Student: What is the target?

Tutor: It is a DUF2007 domain-containing protein, or possibly one domain of it, from a candidate division WOR-3 bacterium. The site in question is a largely helical surface with adjoining loops, mixing hydrophobic and charged side chains.

Student: The target sequence is: MALKVLYKPKSEIEAITIQSFLESIGIKAFIRSYDLPYFDGIAKMMKAHWGEILVAEEDFEKANEFLKEFLSEKND

The binder is a nanobody, starting as: QVQLQESGGGLVQPGGSLRLSCAASGLTSSTVAIGWFRQAPGKEREFVAMILRRSGGTDYADSVKGRFTISRDNGKNTVYLQMDSLKPEDTAVYYCAAIRFFRDSYGNLLLFRSWGQGTQVTVSS

The predicted pose of the binder on its target:
């Protein structure tokens, strides 16, 4: 099974939230955090993201369509 | 508050059709999708179909593709599920759901799901 990075969340809470949604609609999602024990506060501040959310390649376009709807369209 | 009211369930023979309705009120701009899930006795609630609010894009569980169609009413907050070629394995309580994503002041993404009370669909001879 080939995995593809779908999204790079800013926090663990964001990662779990997106994973939970995708799994509720039948898309298996995997979370990979960057190694936190080796980072100090300054190093963490310079990282843009907490980690990665990955999905199977065959699920990528569908999962990405859903994320585009809710991540980039919240301007009122 | 988001409120969802399902209707249209009932008893039907295999091969028959039903149309479910979900009347939604209290939807906000953070509501990104409305969809249908179902739960058969002794099973977990499973995804059936979803329609995105802005784009109108749809998605279906593999088990219902080609048989079920999700749609929405222009000018009303009503979402429909047309169920054709029904099988005994479609027997379940069908729930309408509104999916909300909200970003808090710290930038964290929060997910809220609002559920209706469900409508029973029974496919039996």
């Amino acid at each position: 099974m080939a995995l593809k990075v779908l999204y790079k969340p800013k926090s663990e809470i964001e990662a779990i939230t997106i994973q939970s949604f995708l799994e509720s609609i039948g898309i298996k999602a995997f979370i990979r955090s960057y190694d936190l024990p080796y980072f100090d506060g300054i190093a963490k501040m310079m990282k843009a993201h907490w980690g990665e959310i990955l999905v199977a390649e065959e699920d990528f376009e569908k999962a990405n369509e859903f994320l585009k709807e809710f991540l980039s369209e919240k301007n009122d | 508050q988001v409120q969802l009211q399902e209707s249209g369930g009932g008893l039907v023979q295999p091969g028959g059709s039903l149309r479910l309705s979900c009347a939604a009120s209290g939807l906000t701009s953070s509501t990104v999708a409305i969809g249908w899930f179902r739960q058969a006795p002794g099973k977990e609630r499973e995804f059936v179909a979803m329609i995105l609010r802005r784009s109108g894009g749809t998605d279906y569980a593999d088990s219902v593709k080609g048989r079920f169609t999700i749609s929405r009413d222009n000018g009303k907050n009503t979402v429909y599920l047309q169920m054709d070629s029904l099988k005994p394995e479609d027997t379940a309580v069908y729930y309408c759901a509104a999916i909300r994503f909200f970003r808090d002041s710290y930038g964290n993404l929060l997910l809220f799901r609002s559920w209706g009370q469900g409508t029973q669909v029974t496919v039996s001879s």

How should I read the results?

Tutor: All structures and binding effects here are inferred by computation, and none is observed. Numbering runs sequentially along each chain, with no antibody scheme. Each candidate is compared with the baseline, the best design so far. Initially that is the starting nanobody, which has no reliably predicted position on the target.

Student: What do F101Y and R103D do in the binder's CDR3?

Tutor: The pair is computed to be unfavorable. It adds a hydroxyl to a ring and reverses a charge, but neither version docks convincingly, so contacts cannot explain the result.

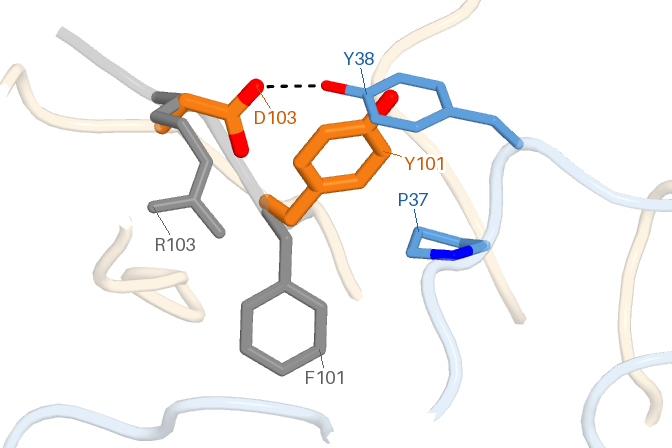
F101Y and R103D near target Pro37 and Tyr38, with the old binder laid onto the new pose, old side chains gray, new ones orange and target residues blue. These views use one predicted model apiece and draw its polar contacts as dashes; the discussion ignores those that don't recur across predictions.

Student: And F101V, F102L and R113I, all in CDR3?

Tutor: These are computed to be unfavorable too. Two rings and a positive charge give way to aliphatic side chains, and the binder's position stays uncertain.

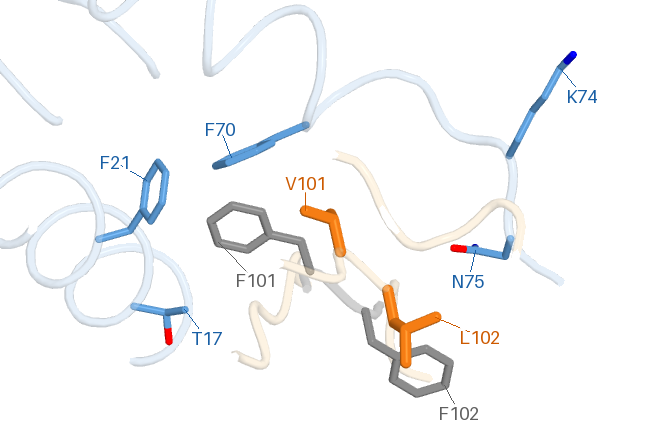
F101V and F102L, with target Thr17, Phe21 and Phe70.

Student: What about L52E in CDR2 with F101L?

Tutor: That candidate is computed to be unfavorable. It makes a hydrophobic position acidic and removes a ring, with no dependable interface to show which matters.

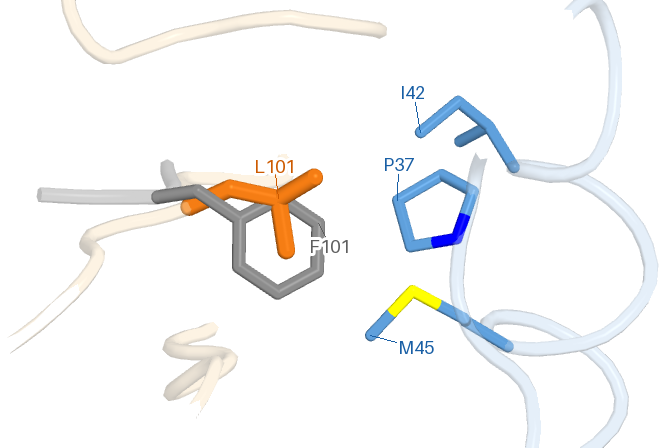
F101L near target Pro37, Ile42 and Met45, with the old binder laid onto the new pose.

Student: How about S55R in CDR2, plus F101M and L111I in CDR3?

Tutor: The effect is computed to be roughly neutral. An added charge and two hydrophobic swaps leave the docking unresolved, and the baseline stays.

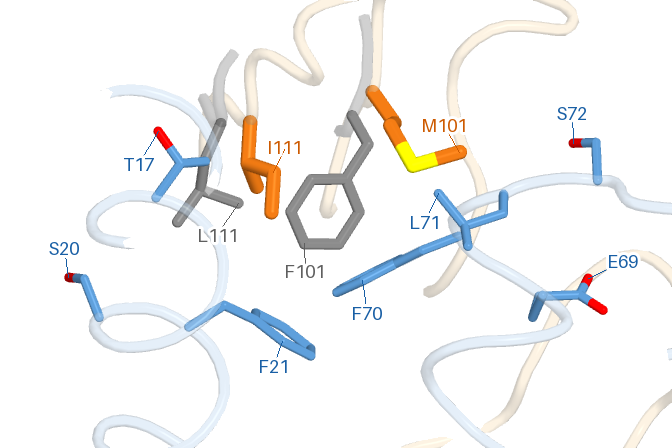
F101M and L111I, with target Thr17, Phe21 and Phe70.

Student: And I34M in CDR1 with R53W in CDR2?

Tutor: Again the pair is computed to be about neutral. A more flexible hydrophobic side chain and a large ring in place of a charge bring no clear binding mode.

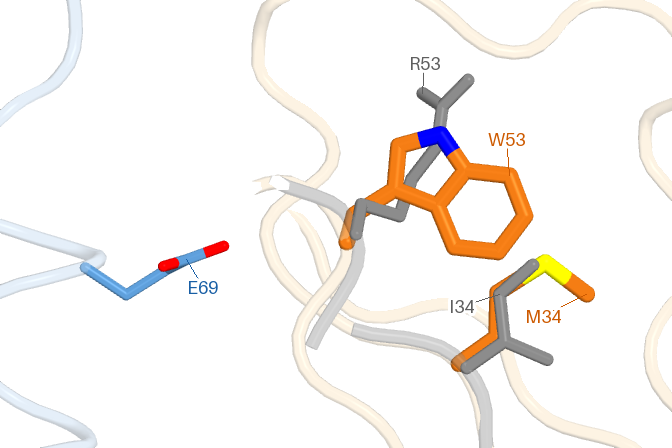
R53W and I34M, with target Glu69.

Student: What if two CDR3 aromatics become leucine, F102L and Y106L?

Tutor: This is computed to make little difference, so it is not kept. With the placement still uncertain, I cannot say whether either ring faces the target.

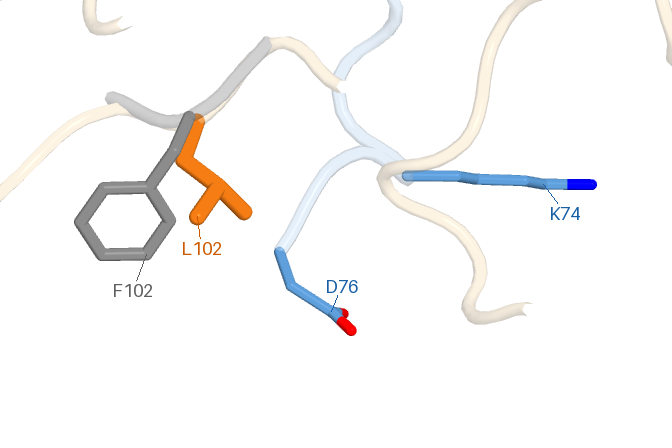
F102L, with target Lys74 and Asp76.

Student: What about F101I with F102E?

Tutor: Together they are computed to be unfavorable. Neighboring rings become a branched side chain and an acid, with no trustworthy contacts to interpret.

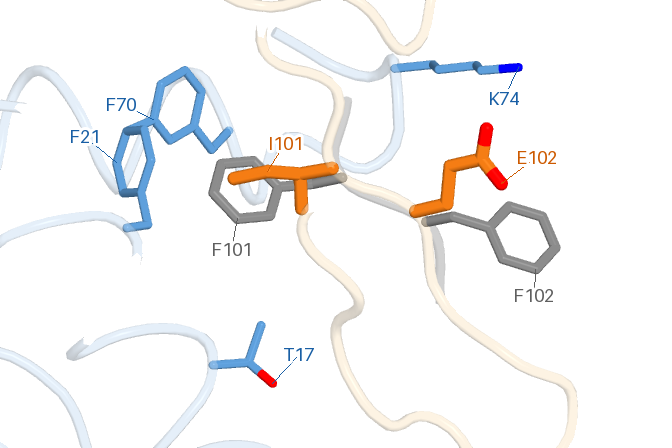
F101I and F102E, with target Thr17, Phe21, Phe70 and Lys74.

Student: And L52I with R54W in CDR2?

Tutor: This combination is computed to be unfavorable. It moves a branch closer to the backbone and trades a hydrogen-bond donor for aromatic bulk, but the docking is too uncertain to give a reason.

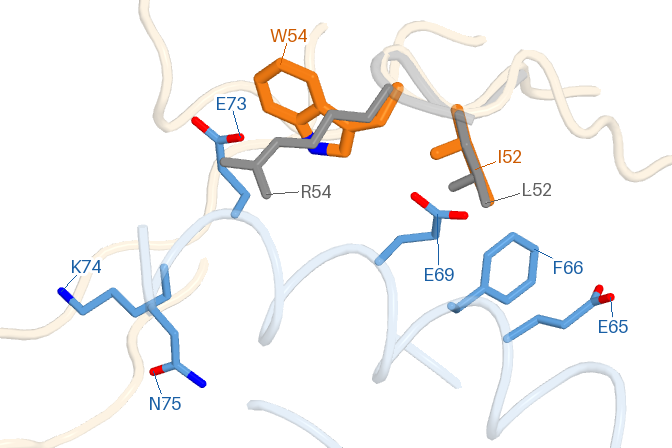
R54W and L52I, with target Glu65, Phe66, Glu69 and Lys74.

Student: What happens with V32K in CDR1 and D59R in CDR2?

Tutor: The pair is computed to be strongly favorable and becomes the baseline. The nanobody now has a well-defined predicted position. Its Lys32 lies against target Phe70 and hydrogen-bonds to the backbone of Ser72. Its Arg59 hydrogen-bonds to the backbone of target Ile25 and Gly26, while touching Ile25, Ile27, Lys62 and Phe66.

Both side chains have long stems that can cover hydrophobic surface and tips that donate hydrogen bonds. Added positive charge may also suit this acidic site. Since they arrive together, neither earns the credit alone.

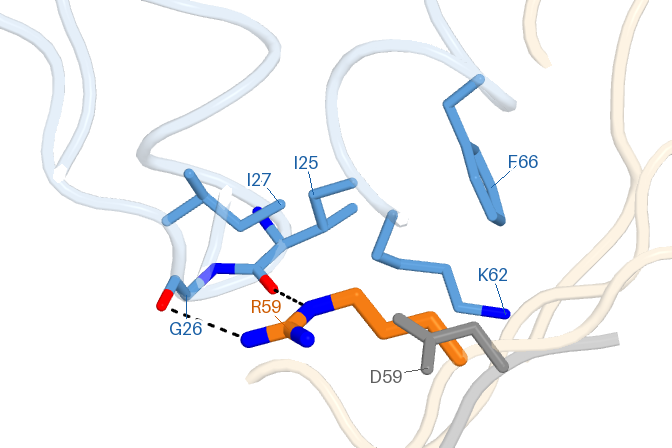
D59R, with target Ile25, Gly26, Ile27, Lys62 and Phe66.

Student: From there, what do L52P and R113G do?

Tutor: They are computed to be strongly unfavorable, and the defined docking is lost. In the baseline, binder Leu52 rests against target Glu65, Phe66, Glu69 and Phe70, while binder Arg113 hydrogen-bonds to target Ser24. Proline shortens the first side chain and constrains CDR2, and glycine removes the second. Either could be responsible.

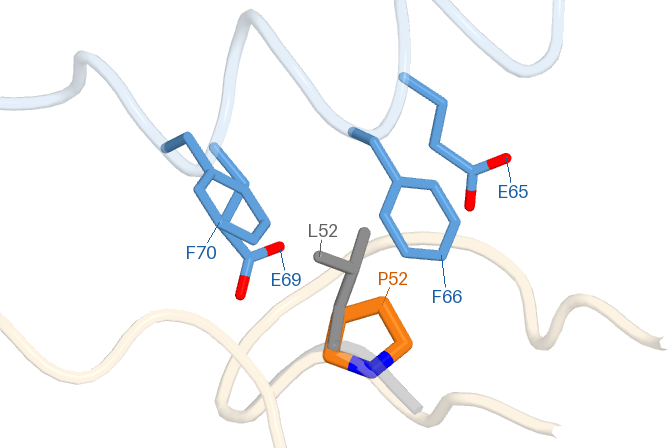
L52P laid onto the earlier design's pose, with target Glu65, Phe66, Glu69 and Phe70.

Student: And two tyrosines, K32Y and L52Y?

Tutor: This candidate is computed to be strongly unfavorable, with no reliable placement left. Binder Lys32 and Leu52 both meet target Phe70 in the baseline, so two rigid rings may crowd that area. Tyrosine also lacks the charged tip with which lysine reaches the target's Ser72 backbone.

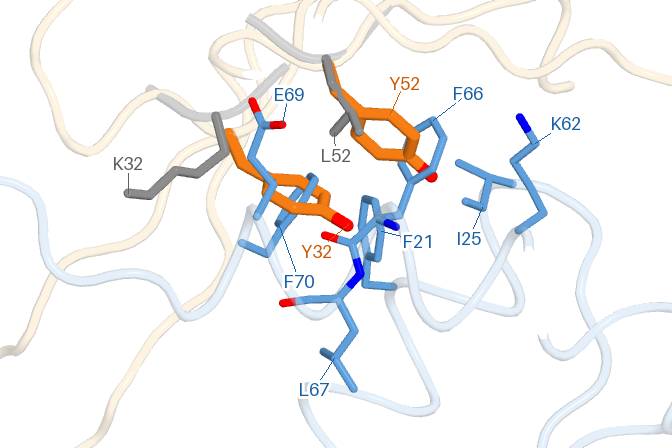
K32Y and L52Y laid onto the earlier design's pose, with target Phe66, Glu69 and Phe70.

Student: What about S29I in CDR1, with L109F and L111Q in CDR3?

Tutor: The trio is computed to be strongly unfavorable, and the docking becomes uncertain. Baseline Ser29 only grazes target Lys74, but binder Leu109 nestles among target Glu14, Thr17, Ile18 and Leu71, and binder Leu111 meets target Phe21. A ring may fit the first leucine's space poorly, and a polar amide may be a poor partner for Phe21, though these effects cannot be separated.

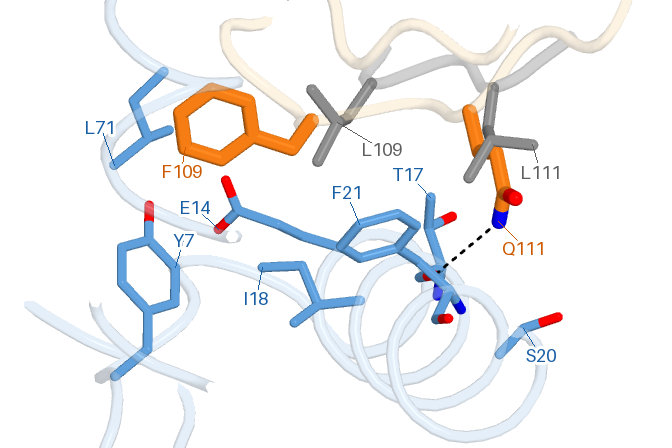
L109F and L111Q, with target Glu14, Thr17, Ile18, Phe21 and Leu71.

Student: How do S29H, I99T and F101P fare?

Tutor: They are computed to be favorable, giving a new baseline. Binder His29 now touches target Asn75. In CDR3, Thr99 keeps isoleucine's contact with target Phe21 but gives up Phe70. Pro101 keeps target Phe70 but loses the old ring's contacts with Thr17, Ile18 and Leu71.

Elsewhere, binder Arg54 reaches target Asp76, binder Asn108 meets target Ile13, and the backbone of binder Leu109 hydrogen-bonds to target Thr17. Binder Ala33 and Leu52 lose touch with Phe70. The smaller side chains and proline's stiffness may let CDR3 settle differently, but no change is tested alone.

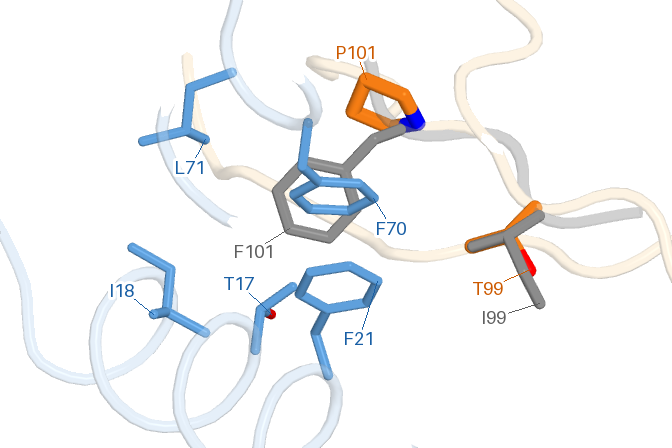
F101P and I99T, with target Thr17, Ile18, Phe21, Phe70 and Leu71.

Student: What about T58Q and R59V in CDR2?

Tutor: These are computed to be strongly unfavorable, although the binder stays docked. Its Gln58 keeps threonine's backbone hydrogen bond to target Lys62. Its Val59 touches target Ile25, Lys62 and Phe66, but loses Ile27 and cannot make arginine's hydrogen bonds to the Ile25 and Gly26 backbone. Binder Arg53 also loses its backbone bond to target Glu69.

New contacts from binder Ala33 and Leu52 to target Phe70, and from binder Leu111 to target Thr17, do not compensate. The missing hydrogen bonds are a plausible cause, though Gln58 may contribute.

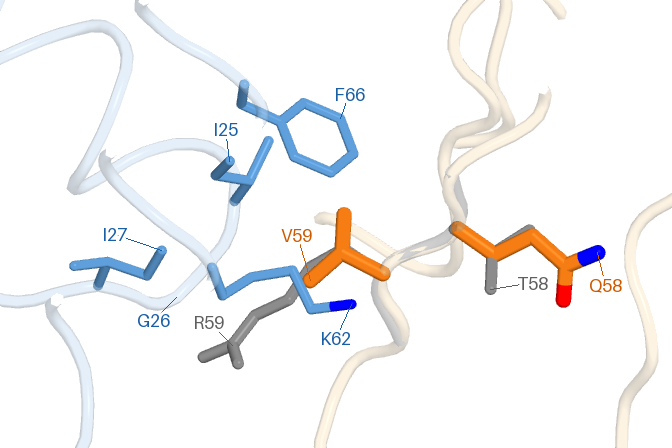
R59V and T58Q, with target Ile25, Gly26, Ile27, Lys62 and Phe66.

Student: And L52I with R103K?

Tutor: The pair is computed to be strongly unfavorable, leaving no dependable docking. Baseline Leu52 fits against target Glu65, Phe66 and Glu69, and baseline Arg103 forms a salt bridge with target Glu14. The swaps preserve hydrophobicity and charge, so shape may be the issue: isoleucine branches earlier, and lysine lacks arginine's broad, flat tip.

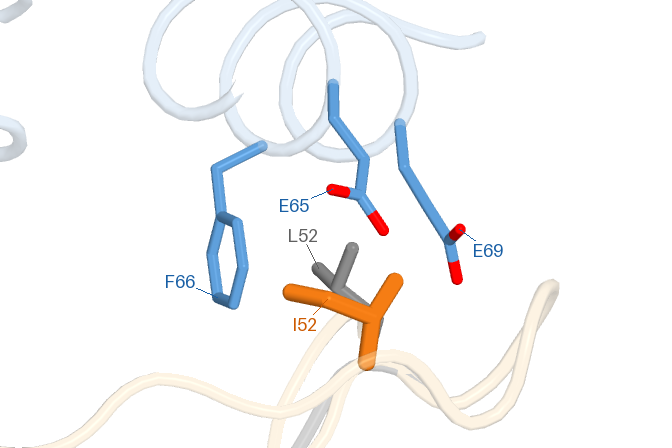
L52I laid onto the earlier design's pose, with target Glu65, Phe66 and Glu69.

Student: What if H29S and K32V restore the original CDR1?

Tutor: That is computed to be unfavorable. Binder Ser29 only brushes target Asn75 and Asp76, whereas histidine rests on Asn75. Binder Val32 touches target Glu69 and Phe70 but loses the hydrogen bond to Ser72, and binder Arg53 loses its backbone bond to Glu69. The docking survives, so Lys32 may help without being essential.

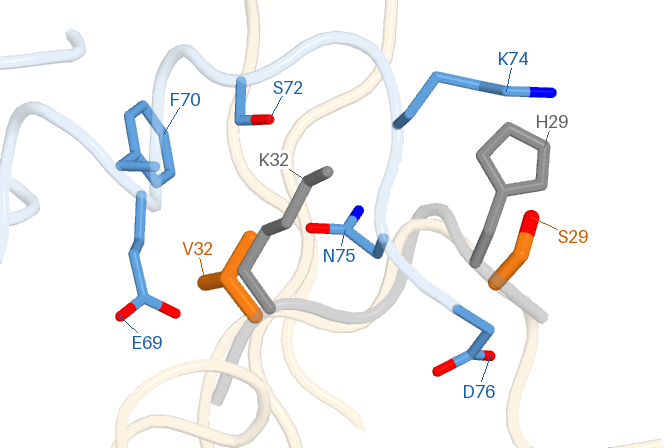
K32V and H29S, with target Glu69, Phe70, Ser72 and Asn75.

Student: And A33T in CDR1 with L111F in CDR3?

Tutor: This pair is computed to be favorable and is kept. Binder Ala33 has no consistent contact, whereas Thr33 reaches target Phe21. Binder Phe111 retains leucine's contacts with target Phe21 and Phe70 and adds Thr17 and Ser20. Both changes plausibly fill space around Phe21, although binder His29 loses its contact with target Asn75.

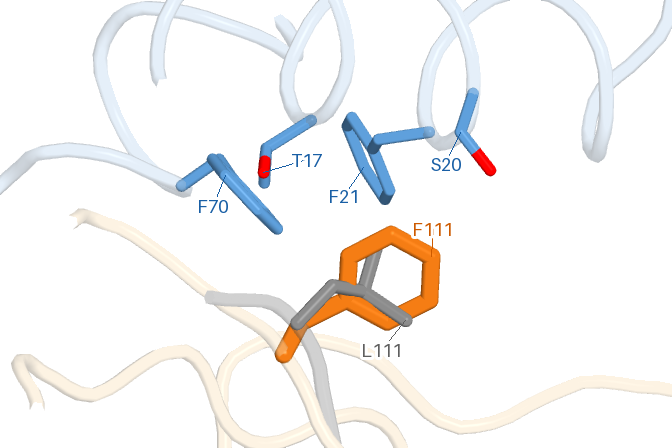
L111F, with target Thr17, Ser20, Phe21 and Phe70.

Student: Which design is best overall?

Tutor: That last candidate, carrying S29H, V32K, A33T, D59R, I99T, F101P and L111F. It is computed to be far more favorable than the start, with a confidently predicted interface.

Its sequence is: QVQLQESGGGLVQPGGSLRLSCAASGLTHSTKTIGWFRQAPGKEREFVAMILRRSGGTRYADSVKGRFTISRDNGKNTVYLQMDSLKPEDTAVYYCAATRPFRDSYGNLLFFRSWGQGTQVTVSS

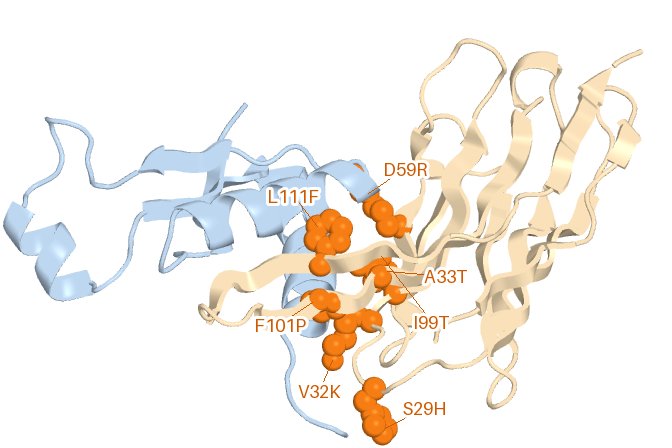
The whole final complex, with the target pale blue, the binder pale orange and side chains that differ from the start as orange spheres.

Student: So what does this target want from a binder?

Tutor: The predictions favor close hydrophobic cover over target Phe21 and Phe70, from an aromatic at binder position 111, the compact Thr33, Thr99 and Pro101, and the stem of Lys32. Binder Leu109 and Leu52 cover neighboring helical surface, while binder Met50 and framework Phe47 meet target Ile25.

Around that core, they favor long hydrogen-bond donors. Binder Arg59 reaches the target backbone at Ile25 and Gly26, Lys32 at Ser72, and Arg54 at Lys74 and Asn75. Binder Arg103 pairs with target Glu14 and Glu73, binder Arg113 bonds to target Ser24, and the CDR2 backbone from 53 to 55 holds target Glu69.

They argue against replacing binder Leu52, even with isoleucine, against valine at 32 or 59, and against losing Arg103 or Arg113. A ring at 109 with a polar residue at 111 also fares badly. Every change comes with others, so these are cautions about combinations, and whether any design really binds remains unknown.